Biochemist: What catches my eye on this target is a tryptophan, exposed on a strand and with acidic residues close by. A binder could lay greasy side chains on its ring and still find charges to pair with. The target is a polymerase beta nucleotidyltransferase domain-containing protein from the Asgard group, and the binder is a 66-residue minibinder. Here are the sequences.

Target: MERKLLERLKKDFSKLAKDPEVLAILLYGSHARGEASSRSDIDICIVAPKTKDQVELLRKAWREVGGKYDLWLFEELPLYIQAEIIDTHKVVYCKDLPELFEYFYPYRKRIAEFRYRQKMALGDGLDS

Starting binder: MSIHEELEEILEEVAKLKDIDPEVKKMYENAKKGQEAIKKSDDPIINKLLFLKFKKLFKMILKILQ

Backbone model:
């Protein structure tokens, strides 16, 4: 992962990080995995589980950082993307790391169950 | 076709799929909230960003159902 990218993200998101609804701002995707090219999207996940209005939080974020980042709230994403985020993220901002880990725990359980079922389906096909 | 008409068509297709998978139902309900926000807003740049986001969401829904 490019250290200059993370430093720029911390600066660009510094105002949004002050919003009391924001628990964390995470970099994920190809940039977080160190696999990005110059044309890769910059994928940003905003963790704000107690937001009263998801759309208005996104509008606020776009006004502050512009349209150059792909912004998503964690809870609007499907489980397979949530799993990627949990596994690969880099922290742009986090209000309280223990709180973030507690928030992720039920998702980790669901992800583990999904992966087990997926493994069993492939195993069933191989046993035939 | 306007962004409103395109979004309505996307949501009609998602609506046919929402009862198959609880995750798709949740994504549909969130997308309906975004549609209502686009209808009430006069900010064309933000509304275009929301619309593009919903198109990406639809692609994610199709991947879930494969």
């Amino acid at each position: 992962m490019e250290r200059k990218l993370l430093e720029r993200l911390k600066k660009d998101f510094s105002k949004l990080a002050k919003d009391p609804e924001v628990l964390a701002i995470l970099l994920y995707g190809s940039h977080a995995r160190g696999e990005a090219s110059s044309r890769s999207d910059i994928d940003i996940c905003i963790v704000a589980p107690k937001t009263k209005d998801q759309v208005e939080l996104l509008r606020k974020a776009w006004r502050e950082v512009g349209g150059k980042y792909d912004l998503w709230l964690f809870e609007e994403l499907p489980l397979y993307i949530q799993a990627e985020i949990i596994d690969t993220h880099k922290v742009v901002y986090c209000k309280d790391l223990p709180e973030l880990f507690e928030y992720f725990y039920p998702y980790r359980k669901r992800i583990a169950e999904f992966r087990y079922r997926q493994k069993m389906a492939l195993g069933d096909g191989l046993d035939s | 076709m306007s962004i409103h008409e395109e979004l309505e068509e996307i949501l009609e297709e998602v609506a046919k799929l929402k009862d198959i998978d609880p995750e798709v139902k949740k994504m549909y309900e969130n997308a309906k909230k975004g549609q209502e926000a686009i209808k009430k807003s006069d900010d064309p740049i933000i509304n275009k960003l929301l619309f593009l986001k919903f198109k990406k969401l639809f692609k994610m829904i199709l991947k879930i159902l494969q």

Structural biologist: That residue is the target's Trp72. The binder's helix 3 runs over it and over Trp62 on a target helix, while helix 2 reaches the loop at Pro78. One caution: the structures and the outcomes are both computed, not measured, and may not reflect real binding.

Biochemist: Then start beside that ring, with Lys53Leu. Lys53, on helix 3 of the binder, packs against the target's Leu58, Trp62 and Trp72, hydrogen-bonds to the backbone of Leu71 and forms a salt bridge with Glu76. Is the leucine variant predicted to be the better binder?

Structural biologist: No, it is predicted to be far worse, so the starting design remains the current lead. The model finds no placement it trusts, so there are no new contacts to read. Leucine can pack, but it cannot pair with Glu76, which probably matters here.

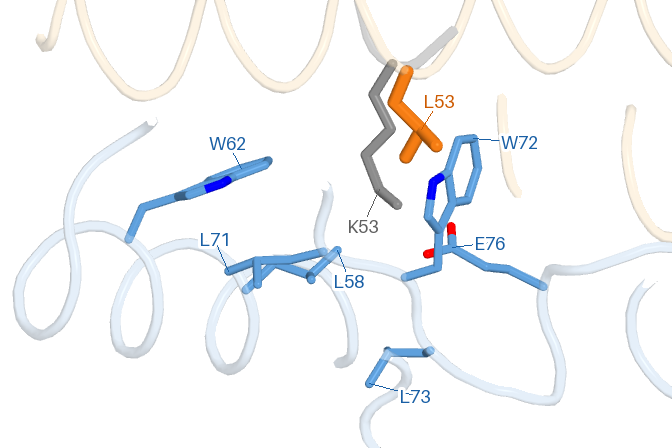
Lys53Leu laid onto the earlier design's pose, with the old side chain gray, the new one orange and target residues including Trp62, Trp72 and Glu76 blue. Here and below, any dashes link polar atoms that lie close in one sampled model; the text counts only contacts that most of the models share.

Biochemist: Next, Asp43Gly, in the binder's loop. Asp43 only grazes the target's Arg59 and Arg63. Is it correct to say that the glycine variant outperforms the current lead?

Structural biologist: Incorrect; it is predicted to underperform, and the lead stands. Gly43 keeps no steady contact with the target. The likely reason is the loss of a negative charge facing two arginines.

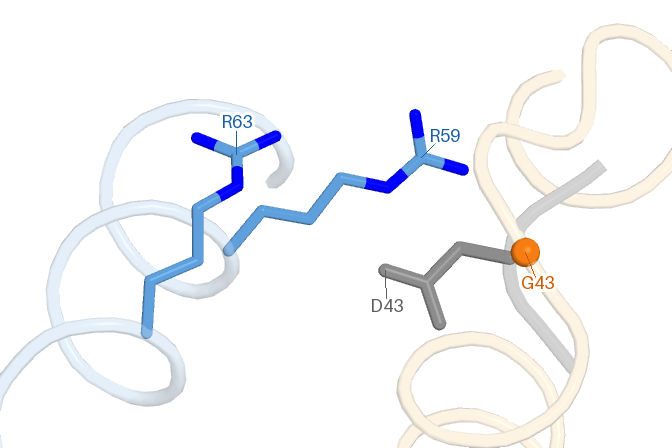
Asp43Gly beside the target's Arg59 and Arg63.

Biochemist: Give me a call on Met27Gln: keep, cut or indifferent? Met27 sits on helix 2 and packs on Pro78 in a target loop.

Structural biologist: Cut; binding is predicted to worsen greatly, and the lead is unchanged. The model no longer settles on a pose. Glutamine is similar in length but polar, so it is probably a poorer partner for proline.

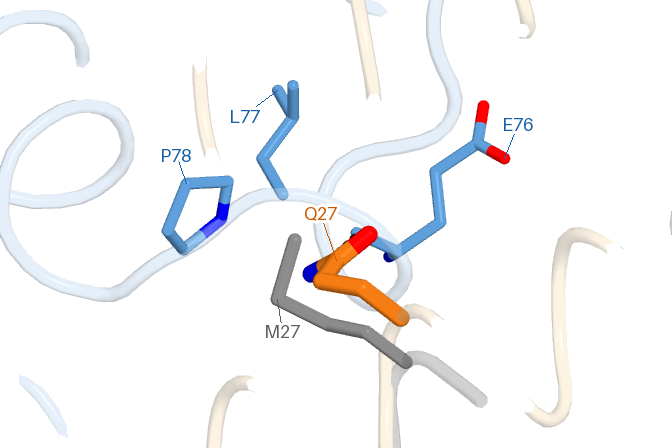
Met27Gln near the target's Glu76, Leu77 and Pro78.

Biochemist: Back on helix 3, characterise the binding outcome of Leu57Asp. Leu57 packs on Trp72.

Structural biologist: Severely impaired binding, by prediction, and the substitution is dropped. Again there is no trustworthy pose. A charged side chain in place of a greasy one against an aromatic ring is the plausible problem.

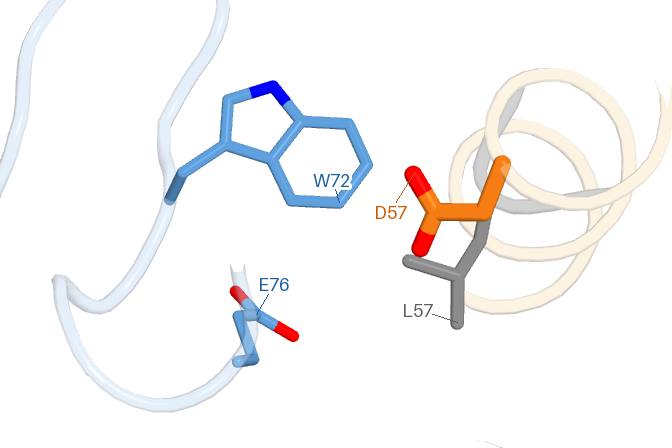
Leu57Asp laid onto the earlier design's pose, near the target's Trp72 and Glu76.

Biochemist: Now Ala37Arg, on helix 2. Ala37 packs on the target's Val55, and its backbone hydrogen-bonds to Arg59. Is the substitution likely to be harmful to binding?

Structural biologist: Yes, it is predicted to be harmful, so alanine stays. Arg37 does gain salt bridges with the target's Asp53 and Glu56, and still packs on Val55. But the backbone bond to Arg59 goes, and the binder's Glu23, Leu49 and Leu50 each lose some packing. Perhaps the larger side chain disturbs a close fit, at a cost the new charge pairs don't repay.

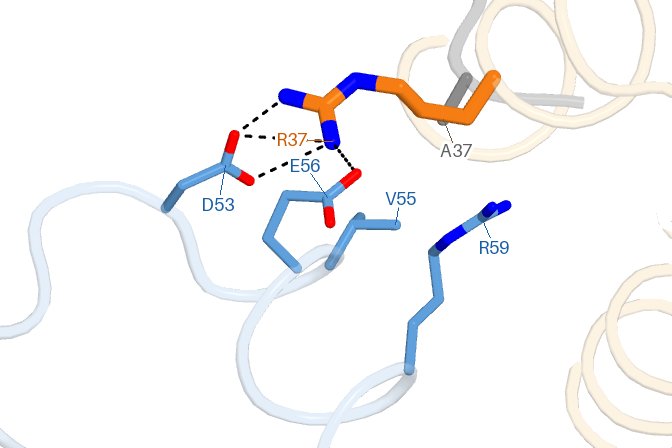
Ala37Arg near the target's Asp53, Val55, Glu56 and Arg59.

Biochemist: Lys26Arg is a quieter change on helix 2. Lys26 hydrogen-bonds to the backbone of the target's Glu75. Would arginine compromise the hold of the binder on the target?

Structural biologist: Unlikely; the hold is predicted to tighten. Lys26Arg is carried forward, and the design containing it becomes the current lead. Arg26 keeps the bond to the Glu75 backbone and adds one to the backbone of Leu77. Arginine has more hydrogen-bonding groups than lysine, which probably lets it serve both.

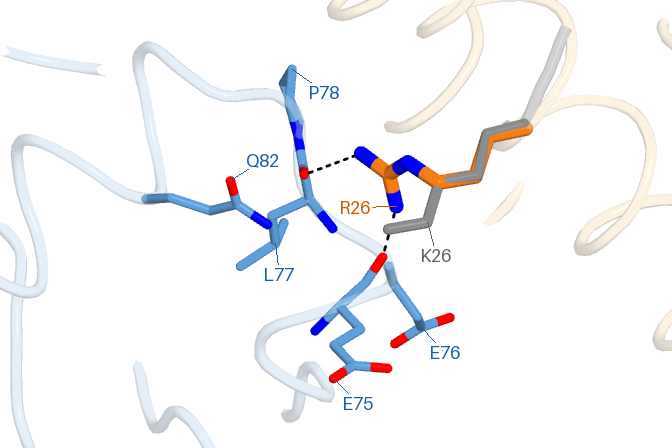
Lys26Arg near the target's Glu75, Glu76, Leu77 and Pro78.

Biochemist: Return to the loop with Asp43Glu. In the current lead, Asp43 makes only slight contact with Arg63. Is the glutamate variant predicted to be the better binder?

Structural biologist: Yes, predicted better, so Asp43Glu joins Lys26Arg in the new lead. Glu43 forms salt bridges with both Arg59 and Arg63. The charge is the same, but the side chain is longer, which likely helps it reach. Nearby, the binder's Ile46 now packs on Arg63 and Asn47 hydrogen-bonds to Arg59.

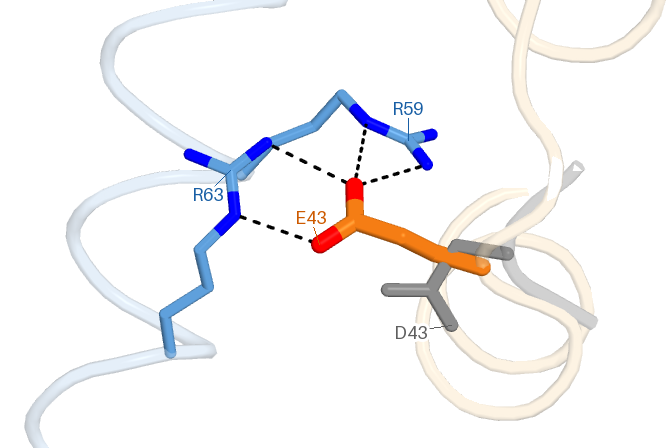
Asp43Glu beside the target's Arg59 and Arg63.

Biochemist: Ile46 packs on Arg59, Trp62 and Arg63 of the target, from the start of helix 3. Is it correct to say that Ile46Gln outperforms the current lead?

Structural biologist: Incorrect; it is predicted to do worse, and isoleucine stays. Gln46 still packs on Arg59 and Trp62 and gains a hydrogen bond to the Arg59 backbone, but it loses Arg63. One inference is that a polar side chain gives up greasy contact here that the added bond doesn't replace.

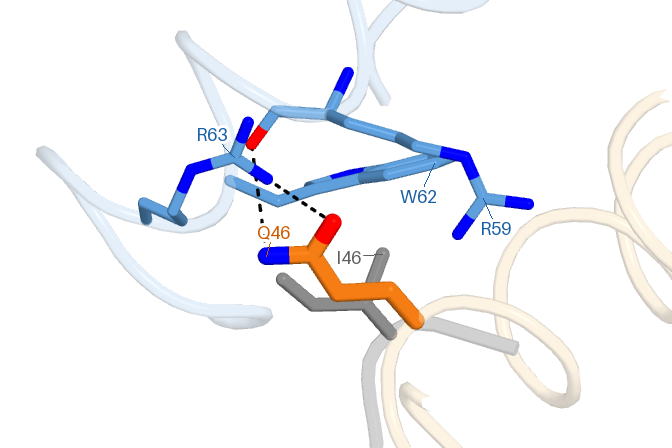
Ile46Gln near the target's Arg59, Trp62 and Arg63.

Biochemist: Gly34Thr, then: keep, cut or indifferent? Gly34 is on helix 2 and barely meets the target's Val55.

Structural biologist: Indifferent; predicted binding is flat, so the lead is not replaced. Thr34 has the same faint contact with Val55. Small shifts elsewhere, with packing gained on Val55 and lost on Arg63, come to no clear net effect.

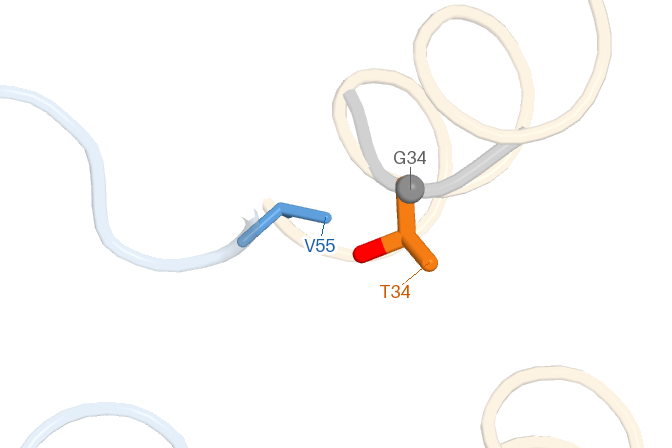
Gly34Thr near the target's Val55.

Biochemist: Position 53 again, this time as Lys53Tyr. In the current lead the lysine still packs on Leu58, Trp62 and Trp72, bonds to the Leu71 backbone and pairs with Glu76. Characterise the outcome.

Structural biologist: Improved binding, by prediction. Lys53Tyr is carried forward, alongside Lys26Arg and Asp43Glu. Tyr53 packs on the same three residues and on Glu76, to which it also hydrogen-bonds. An aromatic ring that keeps a polar group probably suits a site where tryptophans sit near an acid. The binder's Asn30 now bonds to Glu76 as well, though Glu23, Met27 and Ala37 each lose some packing.

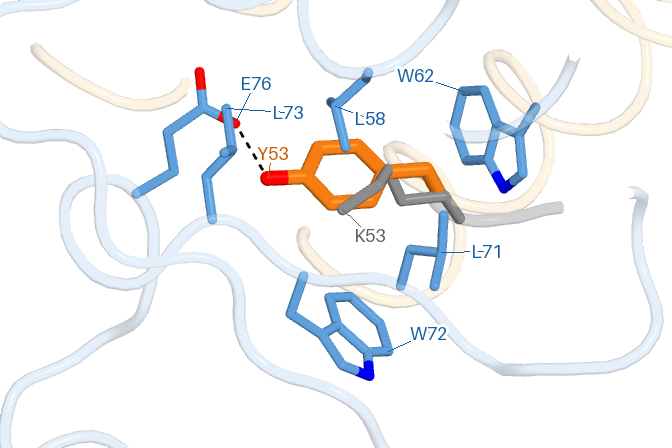
Lys53Tyr near the target's Leu58, Trp62, Leu71, Trp72 and Glu76.

Biochemist: Lys33Glu reverses a charge on helix 2. Lys33 has only a light touch on the target's Gln54 and Val55. Is the substitution likely to be harmful?

Structural biologist: Yes, very harmful by prediction, and lysine stays. Glu33 has no steady contact with the target. Elsewhere, Arg26 loses its bond to the Leu77 backbone and Asn47 its bond to Arg59, while some packing is gained. Lys33 itself touches so little that the contacts don't really explain a drop this large.

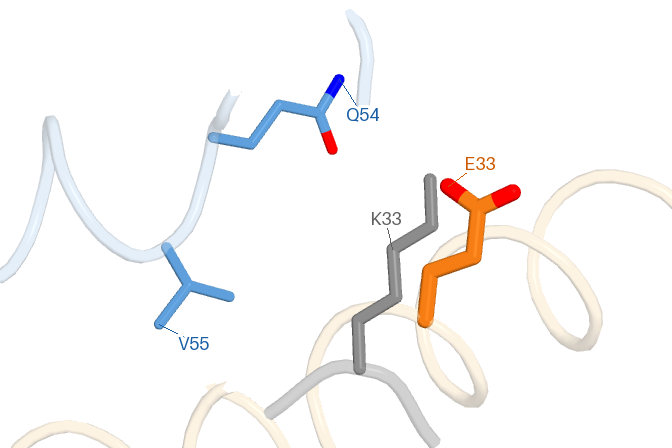
Lys33Glu near the target's Gln54 and Val55.

Biochemist: Would Tyr53Trp compromise the hold? Tyr53 in the lead packs on Leu58, Trp62, Trp72 and Glu76, and hydrogen-bonds to Glu76.

Structural biologist: Yes, the hold is predicted to weaken, so tyrosine stays. Trp53 packs on the same residues, but its hydrogen bond goes to the Leu71 backbone instead of Glu76. Since leucine also fared badly here, a partner for the Glu76 side chain seems to matter as well as packing.

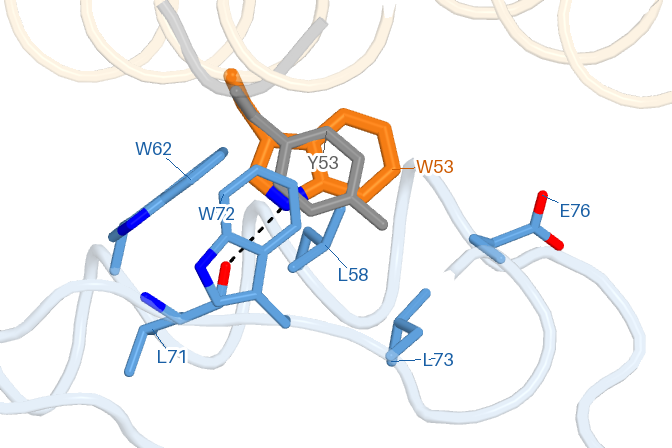
Tyr53Trp near the target's Leu58, Trp62, Leu71, Trp72 and Glu76.

Biochemist: Asn30 shares that glutamate from helix 2, both packing on it and hydrogen-bonding to it. Is Asn30Ser predicted to be the better binder?

Structural biologist: No, predicted comparable, so the lead keeps asparagine. Ser30 retains the hydrogen bond to Glu76 but not the packing. Both side chains are small and polar, which may be enough at this spot.

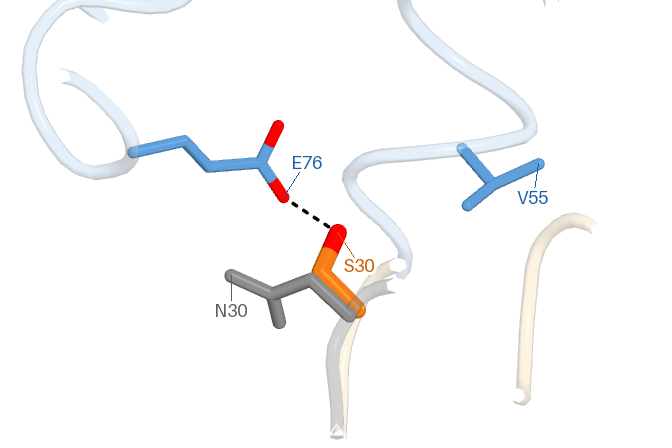
Asn30Ser near the target's Val55 and Glu76.

Biochemist: Met60, further along helix 3, packs on Trp72, Leu77 and Pro78, and its backbone hydrogen-bonds to Tyr80. Is it correct to say that Met60Lys outperforms the current lead?

Structural biologist: Incorrect; performance is predicted to be on par, and methionine stays. Lys60 packs on Trp72, Pro78 and Ile81, and the backbone bond to Tyr80 survives. Lysine's long carbon chain can probably do much of methionine's packing.

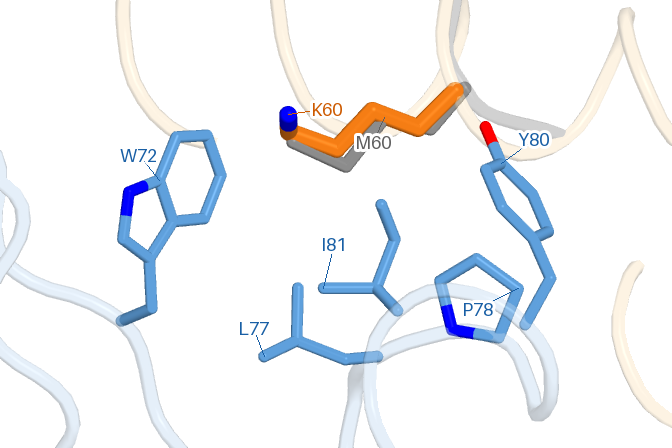
Met60Lys near the target's Trp72, Leu77, Pro78, Tyr80 and Ile81.

Biochemist: Leu57Ile: keep, cut or indifferent? In the current lead, Leu57 packs on Glu76 and Leu77.

Structural biologist: Indifferent; binding is predicted to stay level, and leucine remains. Ile57 packs on Trp72 instead, and Asn30 loses its bond to Glu76. The two side chains are alike in size and greasiness, so the tie is unsurprising, unlike the aspartate result.

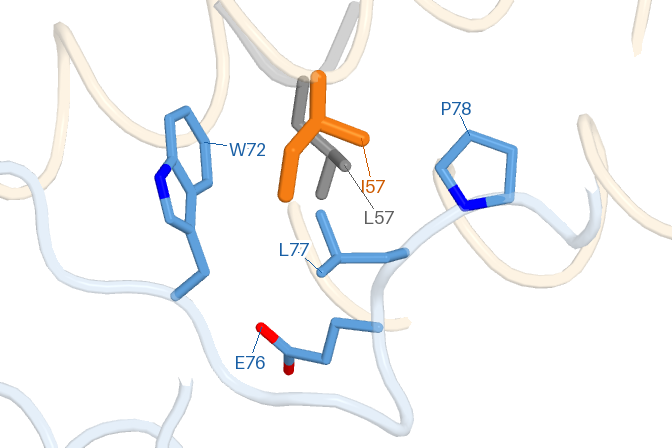
Leu57Ile near the target's Trp72, Glu76, Leu77 and Pro78.

Biochemist: Characterise Ile64Arg, near the end of helix 3. Ile64 packs on Pro78 and Tyr80.

Structural biologist: Essentially unchanged binding, by prediction, so the lead stays as it is. Arg64 still packs on Tyr80 but leaves Pro78. Its long side chain can probably cover the tyrosine ring well enough.

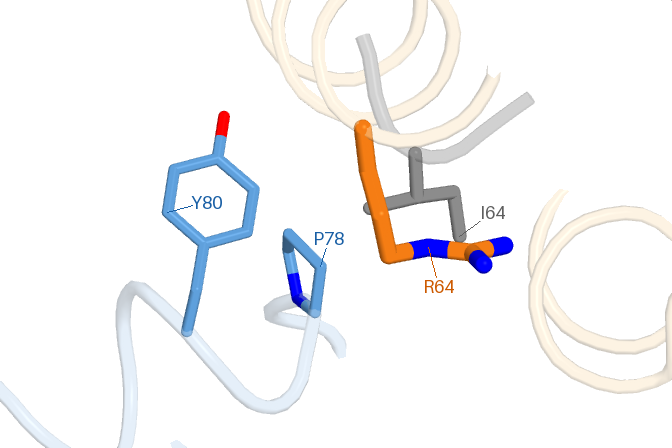
Ile64Arg near the target's Pro78 and Tyr80.

Biochemist: And Asn47Ile, at the start of helix 3? Asn47 hydrogen-bonds to Arg59. Is the substitution likely to be harmful?

Structural biologist: Yes, strongly harmful by prediction, and asparagine stays. Ile47 finds no steady contact with the target. The binder's Ser41 also loses its hydrogen bond to Arg59, and Ile46 its packing on Arg63. Packing gained elsewhere doesn't make up for this. Isoleucine cannot offer the polar partner that Arg59 probably needs.

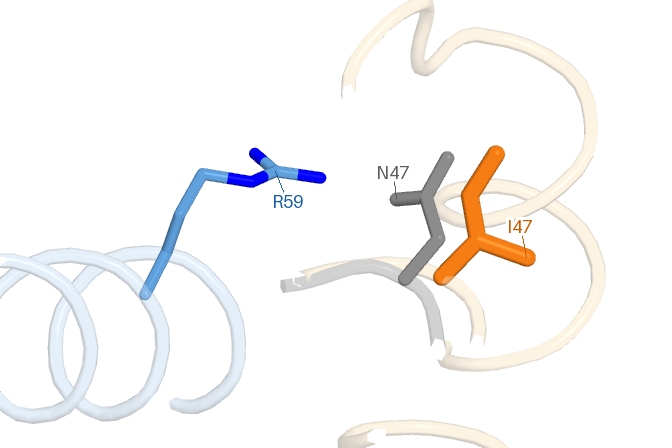
Asn47Ile near the target's Arg59.

Biochemist: So which design comes out on top?

Structural biologist: The one carrying Lys26Arg + Asp43Glu + Lys53Tyr, which is predicted to be far better than the start, with a confidently modelled interface.

Final binder: MSIHEELEEILEEVAKLKDIDPEVKRMYENAKKGQEAIKKSDEPIINKLLFLYFKKLFKMILKILQ

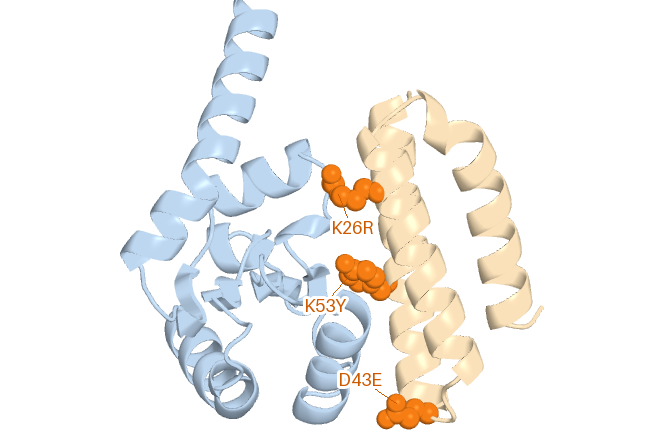
The whole final complex, with the target pale blue, the binder pale orange and the side chains that differ from the start shown as orange spheres.

Biochemist: What does this target want from a binder, then?

Structural biologist: The predictions favor three things. First, cover the tryptophans while answering the acid beside them. Position 53 does both, and tyrosine is the best choice tried; leucine and tryptophan, which make no bond to the Glu76 side chain, both fall short. Position 57 wants a greasy side chain, leucine or isoleucine, and not aspartate. Ile46 is better left greasy than made glutamine.

Second, meet Arg59 and Arg63 with polar or acidic groups. Glutamate at 43 is favored over aspartate, and aspartate over glycine. Asparagine at 47 should not become isoleucine.

Third, hold the stretch from Glu75 to Tyr80. Arginine at 26 is favored for its bonds to the backbone there. Met27 should not become glutamine, although its own packing on Pro78 fades in the later lead, so its role is less certain.

Biochemist: And where is there freedom?

Structural biologist: Positions 30, 34, 60 and 64 each tolerated the one substitution tried, so they could be adjusted for other reasons. I would avoid a bulky arginine at 37, even though it finds acidic partners, and a negative charge at 33, though the contacts leave that one largely unexplained. Lys56, which pairs with Asp70 and packs on Trp72, looks important in the model, but no trial tests it. All of this remains a set of predictions until someone measures binding.